The target is a bacterial corrinoid adenosyltransferase.

Target sequence: MKIYTKMGDSGETSLWGKAGEKRSPKDASRVEAYGAVDEVNSAIGLARALGVDSRLDTMLLAIQHRLFALGADLSNINEDRVNRITDDDVARLEAWIDQLDQALPPLKAFILPGGSRQAAQLHMARTIARRAERRLVTFVREDATYGVHLKFLNRLSDFLFQAARTANLAAGQADVLAEF

Starting minibinder sequence: GEEITKESLSEALDKIYDAMLEKAAEYSEEEFEEHFDKYAELKDEYWAGFRNGEADQEEEEEFFEILEELLEEIEQ

Structure prediction before any mutation:
Amino acid sequence: MKIYTKMGDSGETSLWGKAGEKRSPKDASRVEAYGAVDEVNSAIGLARALGVDSRLDTMLLAIQHRLFALGADLSNINEDRVNRITDDDVARLEAWIDQLDQALPPLKAFILPGGSRQAAQLHMARTIARRAERRLVTFVREDATYGVHLKFLNRLSDFLFQAARTANLAAGQADVLAEF
Amino acid sequence: GEEITKESLSEALDKIYDAMLEKAAEYSEEEFEEHFDKYAELKDEYWAGFRNGEADQEEEEEFFEILEELLEEIEQ
């Protein structure tokens, strides 16, 4: 089995384009969004490797599968493609946020990203997800069929914020309030 | 006005987001980024002060007005 393969090899030119051809701005935006989504997935993988409680770990693993599917959607350039990410994926994130909220105390101010190792890494994943969202927005301006993918990333950063707070609570670490 | 709730604020933020996406092609890149930056700041304030926070009803009503102003700006 080859370790490398041409993406989008369905009888059309790969996402990487032909040798020697200059990429269009749309191709560059797609590549940057794909890379940022891959980074989010890797950051979540590290958070899981540091060890979180089993319920949060189950949610994070499911999210990693959906981020892989999201990346596959971004790499598929066929006009008649069927996207794997759906509104149900967004609703699932919202439901998980609500579940995490049930155990979290109210905050009195903005918090600093940090605390336990797991929370610090989840905050890193959160900020990477926000960057991925901005990169995907540029691409969506040119192709509106990725609106649901953008909503998924938007909700993912909200989820990761609450996940980081959940990880701190489980570790017995207080969230640190920001000072101005 | 009507009673403003955390759901009212969340819905307003969603409307702003949807409006930015719908209008994206009509803006220059600079104008779009400016709207997105304002949205992102307001989303952070919503989470810290309202969804996770202890803001009172008067604060919720004031925040809602700010959200509606941004939505109107985007939809123009």

All structures and outcomes here came from computational prediction, and none was measured in a laboratory.

## Step 1: Asn52 to Pro

The binder's loop residue Asn52 lay against the target's Leu107, shared a backbone hydrogen bond with it, and hydrogen-bonded to Gln162 and Arg165. With proline there, predicted affinity fell, and the starting design remained the incumbent (the best so far). Pro52 made no lasting target contact, probably because proline has neither a polar side chain nor a backbone NH.

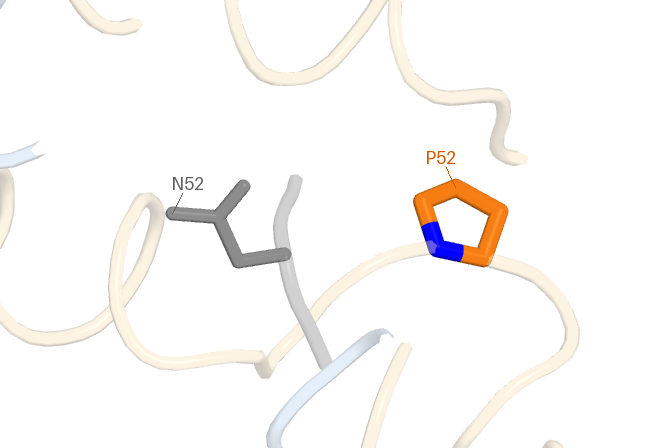
Asn52 (gray, from the overlaid old binder) to Pro (orange), with no target residue (blue) near enough to draw. Dashes in these pictures mark polar contacts in a single prediction; the description keeps to bonds found in a majority of the models.

## Step 2: Asp18 to Glu

In the binder's first helix, Asp18 formed a salt bridge with the target's Lys151. Glutamate was predicted to be tolerated, leaving the incumbent in place. The bridge survived, suggesting that the flexible lysine could meet an acid of either length.

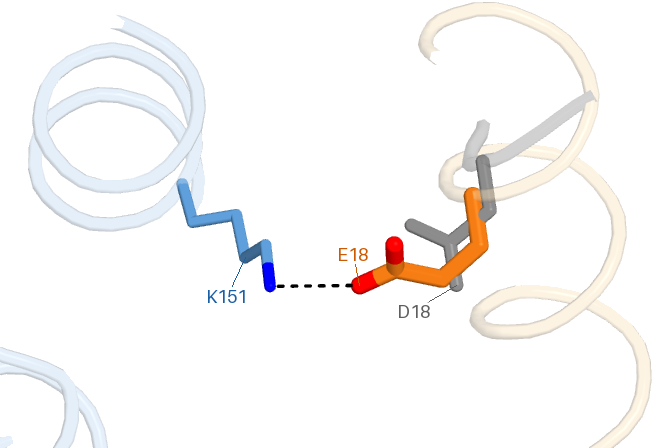
Asp18 to Glu, with the target's Lys151.

## Step 3: Gly53 to Leu

Gly53, in the binder's loop, only grazed the target's Pro106 and Leu107. Predicted affinity hardly moved with leucine, which was not kept. Leu53 lay along target residues Leu107 through Phe110, so added contact alone was evidently not enough.

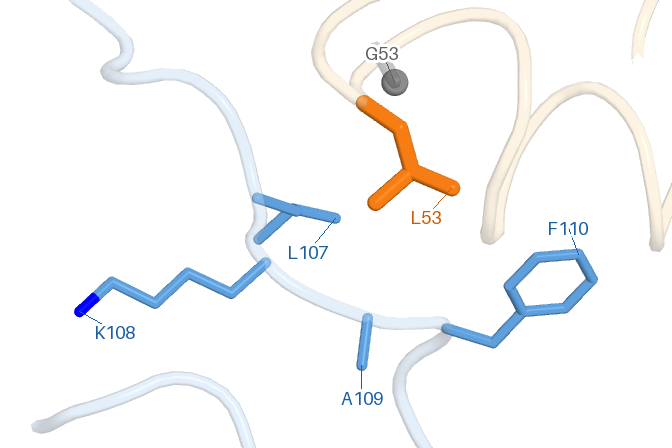
Gly53 to Leu, with the target's Leu107, Lys108, Ala109 and Phe110.

## Step 4: Ala48 to Pro

Ala48, in the binder's second helix, rested against the target's Phe110. Proline was predicted to impair binding and was dropped. It still touched Phe110, but the binder's distant Ala24 lost its backbone hydrogen bond to the target's Arg141. Proline may have distorted the helix and shifted the fit.

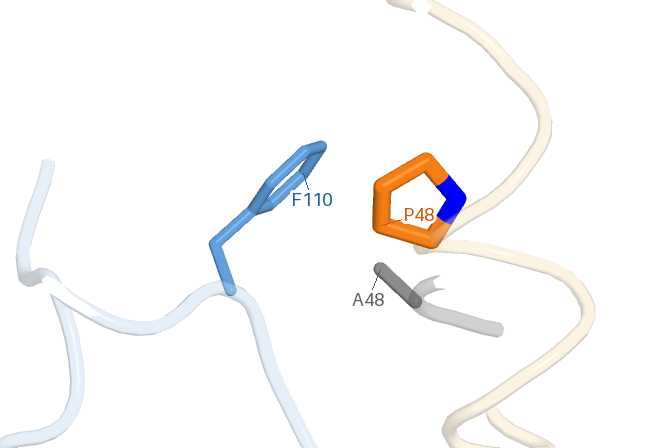
Ala48 to Pro, with the target's Phe110.

## Step 5: Gly53 to Ser

This step returned to the binder's Gly53 and its faint contact with the target's Pro106 and Leu107. Predicted affinity rose, and the serine design became the incumbent. Ser53 settled against Leu107 and the binder's Trp47 reached the target's Phe161, although binder Asn52 lost its packing with Leu107 and its bond to Gln162. A small side chain may have steadied the loop without leucine's bulk.

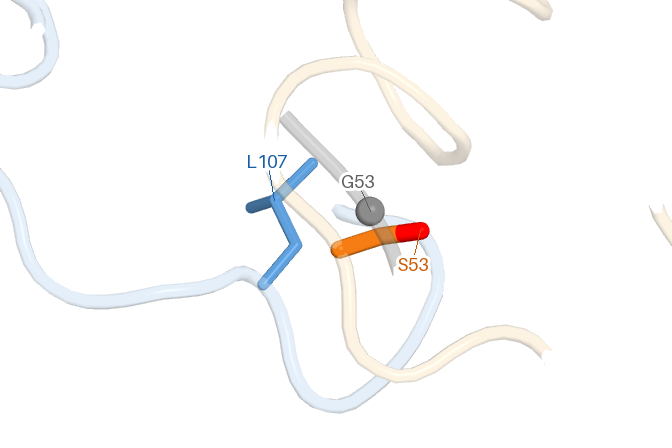
Gly53 to Ser, with the target's Leu107.

## Step 6: Asn52 to Tyr

In the incumbent, Asn52 retained its backbone hydrogen bond with the target's Leu107. Tyrosine proved far inferior by the score and was discarded. It kept that bond, pressed against the target's Asp101 and Gln162, and hydrogen-bonded to the latter. These contacts did not explain the decline, though the ring may have been too large for this polar site.

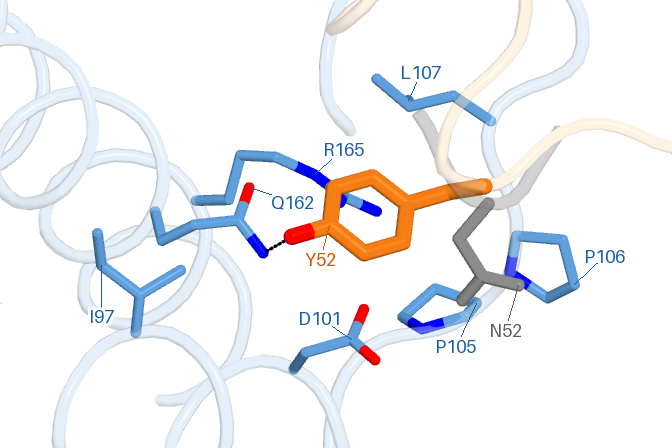
Asn52 to Tyr, with the target's Ile97, Asp101, Pro105, Pro106, Leu107, Gln162 and Arg165.

## Step 7: Glu45 to Ala

Glu45, in the binder's second helix, leaned on the target's Phe110. The replacement was predicted to be damaging, so glutamate stayed. Ala45 scarcely reached the ring, suggesting that the longer side chain had supplied useful packing.

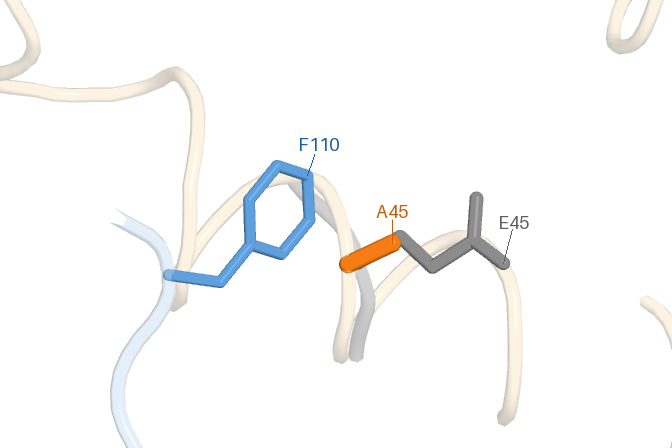
Glu45 to Ala, with the target's Phe110.

## Step 8: Ser28 to Thr

Ser28, in the loop between the binder's first two helices, just brushed the target's Arg141. Predicted affinity fell with threonine, and the incumbent stood. Thr28 touched Arg141 just as lightly, so the contacts offered no explanation.

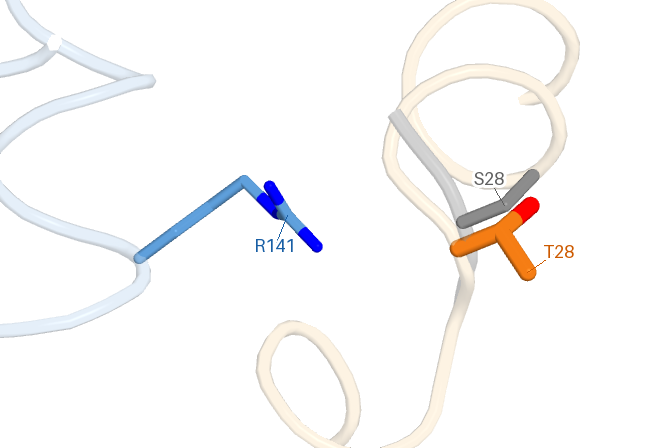
Ser28 to Thr, with the target's Arg141.

## Step 9: Glu33 to Met

On the binder's second helix, Glu33 made only marginal contact with the target's Arg134. Methionine was predicted to be advantageous and entered the incumbent alongside Ser53. Met33 nestled against Arg134, while the binder's Tyr17 and Asp18 gained contacts with the target's Lys151. An arginine's hydrocarbon stem can support nonpolar packing, which methionine probably exploited.

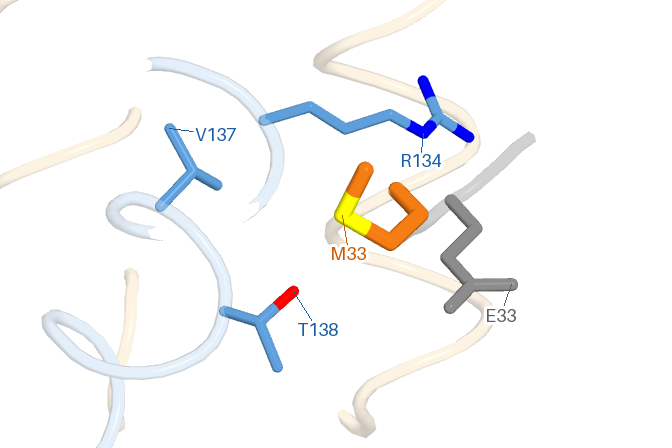
Glu33 to Met, with the target's Arg134, Val137 and Thr138.

## Step 10: Asp14 to Asn

Asp14, in the binder's first helix, formed a salt bridge with the target's Arg155 but also sat near the like-charged Glu94. The neutral amide was inferior by the score and was not adopted. Asn14 offered Arg155 only a hydrogen bond, and the salt bridge from binder Glu59 to target Lys108 also vanished. Attraction to Arg155 had apparently outweighed repulsion from Glu94.

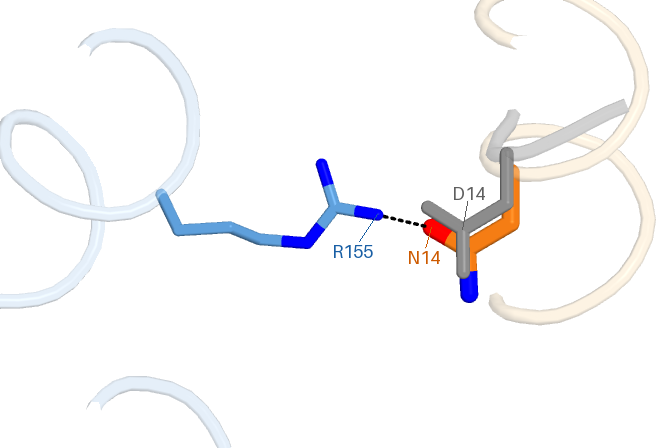
Asp14 to Asn, with the target's Arg155.

## Step 11: Asn52 to Pro

By now the binder's Asn52 hydrogen-bonded to the target's Asp101, Gln162 and Arg165, as well as the Leu107 backbone. In this setting proline was predicted to impair binding severely, and asparagine was retained. Pro52 again had no stable partner, and neighboring Arg51 lost its bridge to the target's Asp98. The larger penalty may have reflected the richer network being dismantled.

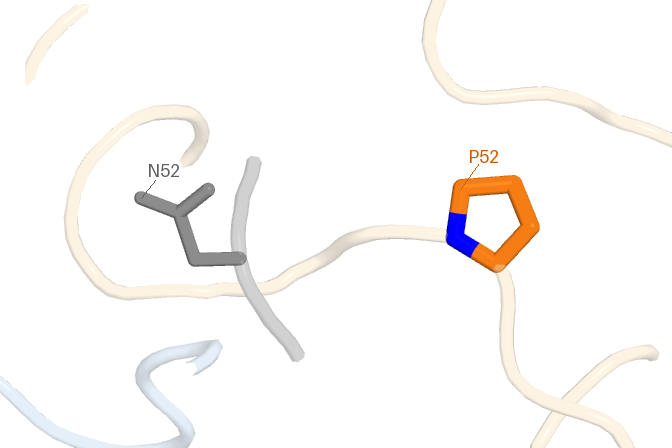
Asn52 to Pro, with the old binder overlaid on the new pose and no target residue near enough to draw.

## Step 12: Ala40 to Gln

From the binder's second helix, Ala40 hardly reached the target's Arg130. Glutamine was predicted to improve binding and joined Ser53 and Met33 in the incumbent. Gln40 hydrogen-bonded to both Arg130 and Glu133. Its amide, being both acceptor and donor, likely suited these oppositely charged partners, even though the binder's Lys43 now lay near the positive Arg130.

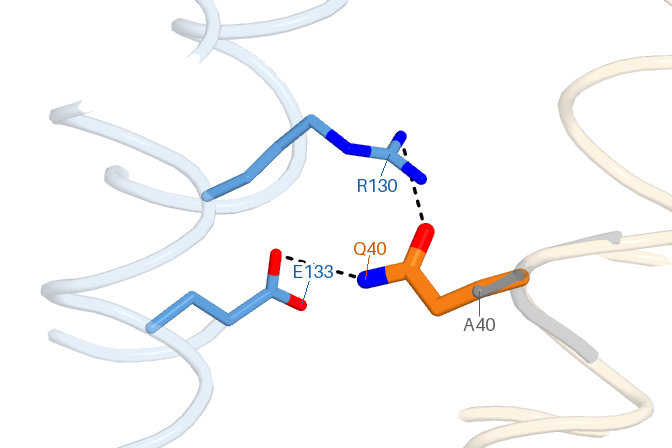
Ala40 to Gln, with the target's Arg130 and Glu133.

## Step 13: Arg51 to Lys

The binder's loop residue Arg51 made salt bridges with the target's Asp98 and Asp101. Lysine lowered predicted affinity, so the incumbent was unchanged. Lys51 had only slight contact with either acid. Charge alone seemed insufficient without arginine's reach and broad guanidinium group.

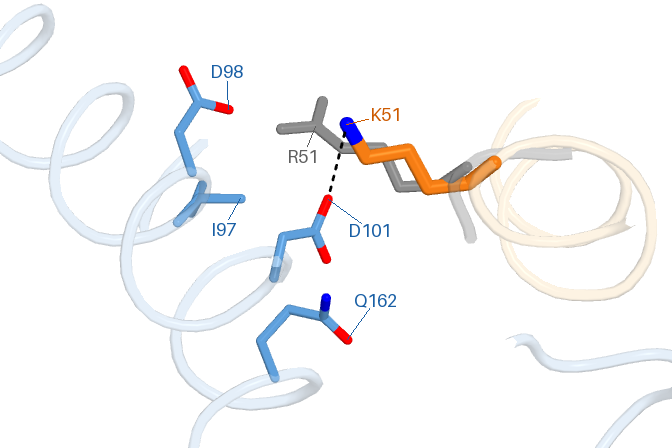
Arg51 to Lys, with the target's Ile97, Asp98, Asp101 and Gln162.

## Step 14: Tyr39 to Phe

Tyr39, in the binder's second helix, hydrogen-bonded to the target's Asn154. The phenylalanine design was about level by the score and was not carried forward. Phe39 lay against Asn154 instead, suggesting that ring contact could stand in for the hydroxyl's bond.

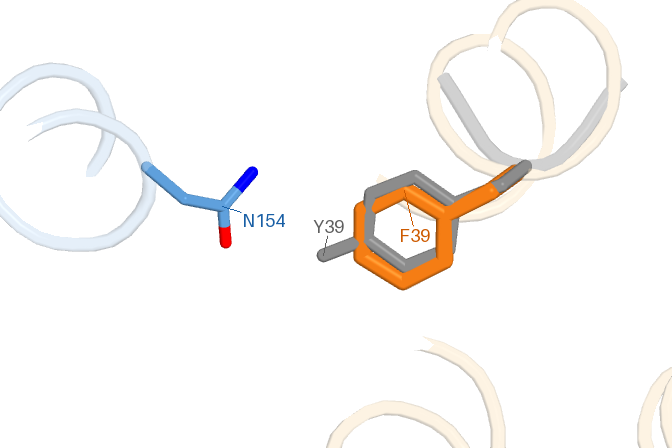
Tyr39 to Phe, with the target's Asn154.

## Step 15: Arg51 to Ile

The incumbent's Arg51 still bridged the target's Asp98 and Asp101. With isoleucine, predicted affinity fell sharply, and arginine stayed. Ile51 merely rested against Asp101, while the binder's Asn52 lost its hydrogen bonds to Leu107 and Gln162. A branched, nonpolar residue could not pair with the acids and probably unsettled the loop as well.

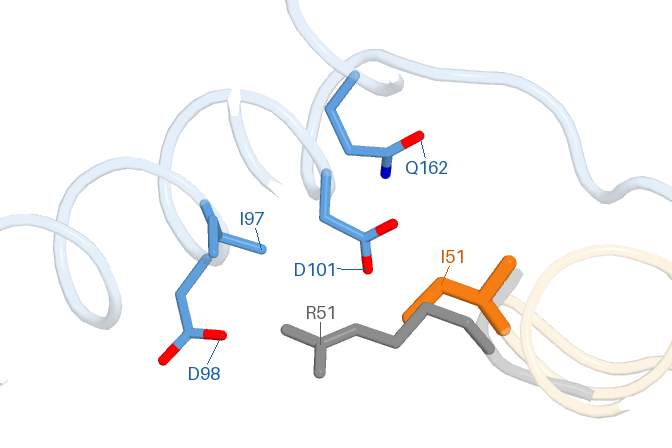
Arg51 to Ile, with the target's Ile97, Asp98, Asp101 and Gln162.

## What the predictions favored

The best design came from step 12 and combined Glu33 to Met, Ala40 to Gln and Gly53 to Ser. It was far superior to the start by the score, and its interface was predicted with confidence.

Final sequence: GEEITKESLSEALDKIYDAMLEKAAEYSEEEFMEHFDKYQELKDEYWAGFRNSEADQEEEEEFFEILEELLEEIEQ

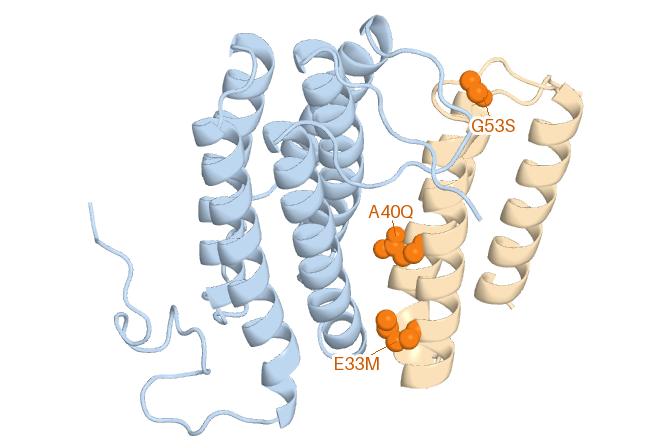
The final complex, with the target pale blue, the binder pale orange and the replaced side chains as orange spheres.

Against the target's helices, the predictions favored binder methionine at 33 for packing near Arg134, glutamine at 40 between Arg130 and Glu133, and aspartate at 14 facing Arg155. Either acid served at 18, and either tyrosine or phenylalanine at 39. The binder's Tyr17, Phe32, Phe36 and Trp47 supplied aromatic packing, and Asp37, Lys43 and Asp44 added salt bridges, though none of these was varied.

In the binder's loop, the predictions favored arginine at 51 for the target's Asp98 and Asp101, asparagine at 52 for its hydrogen-bond network, and a small serine at 53. They argued against proline at 48 or 52, tyrosine at 52, lysine or isoleucine at 51, threonine at 28, neutralizing Asp14, and shortening Glu45 beside the target's Phe110.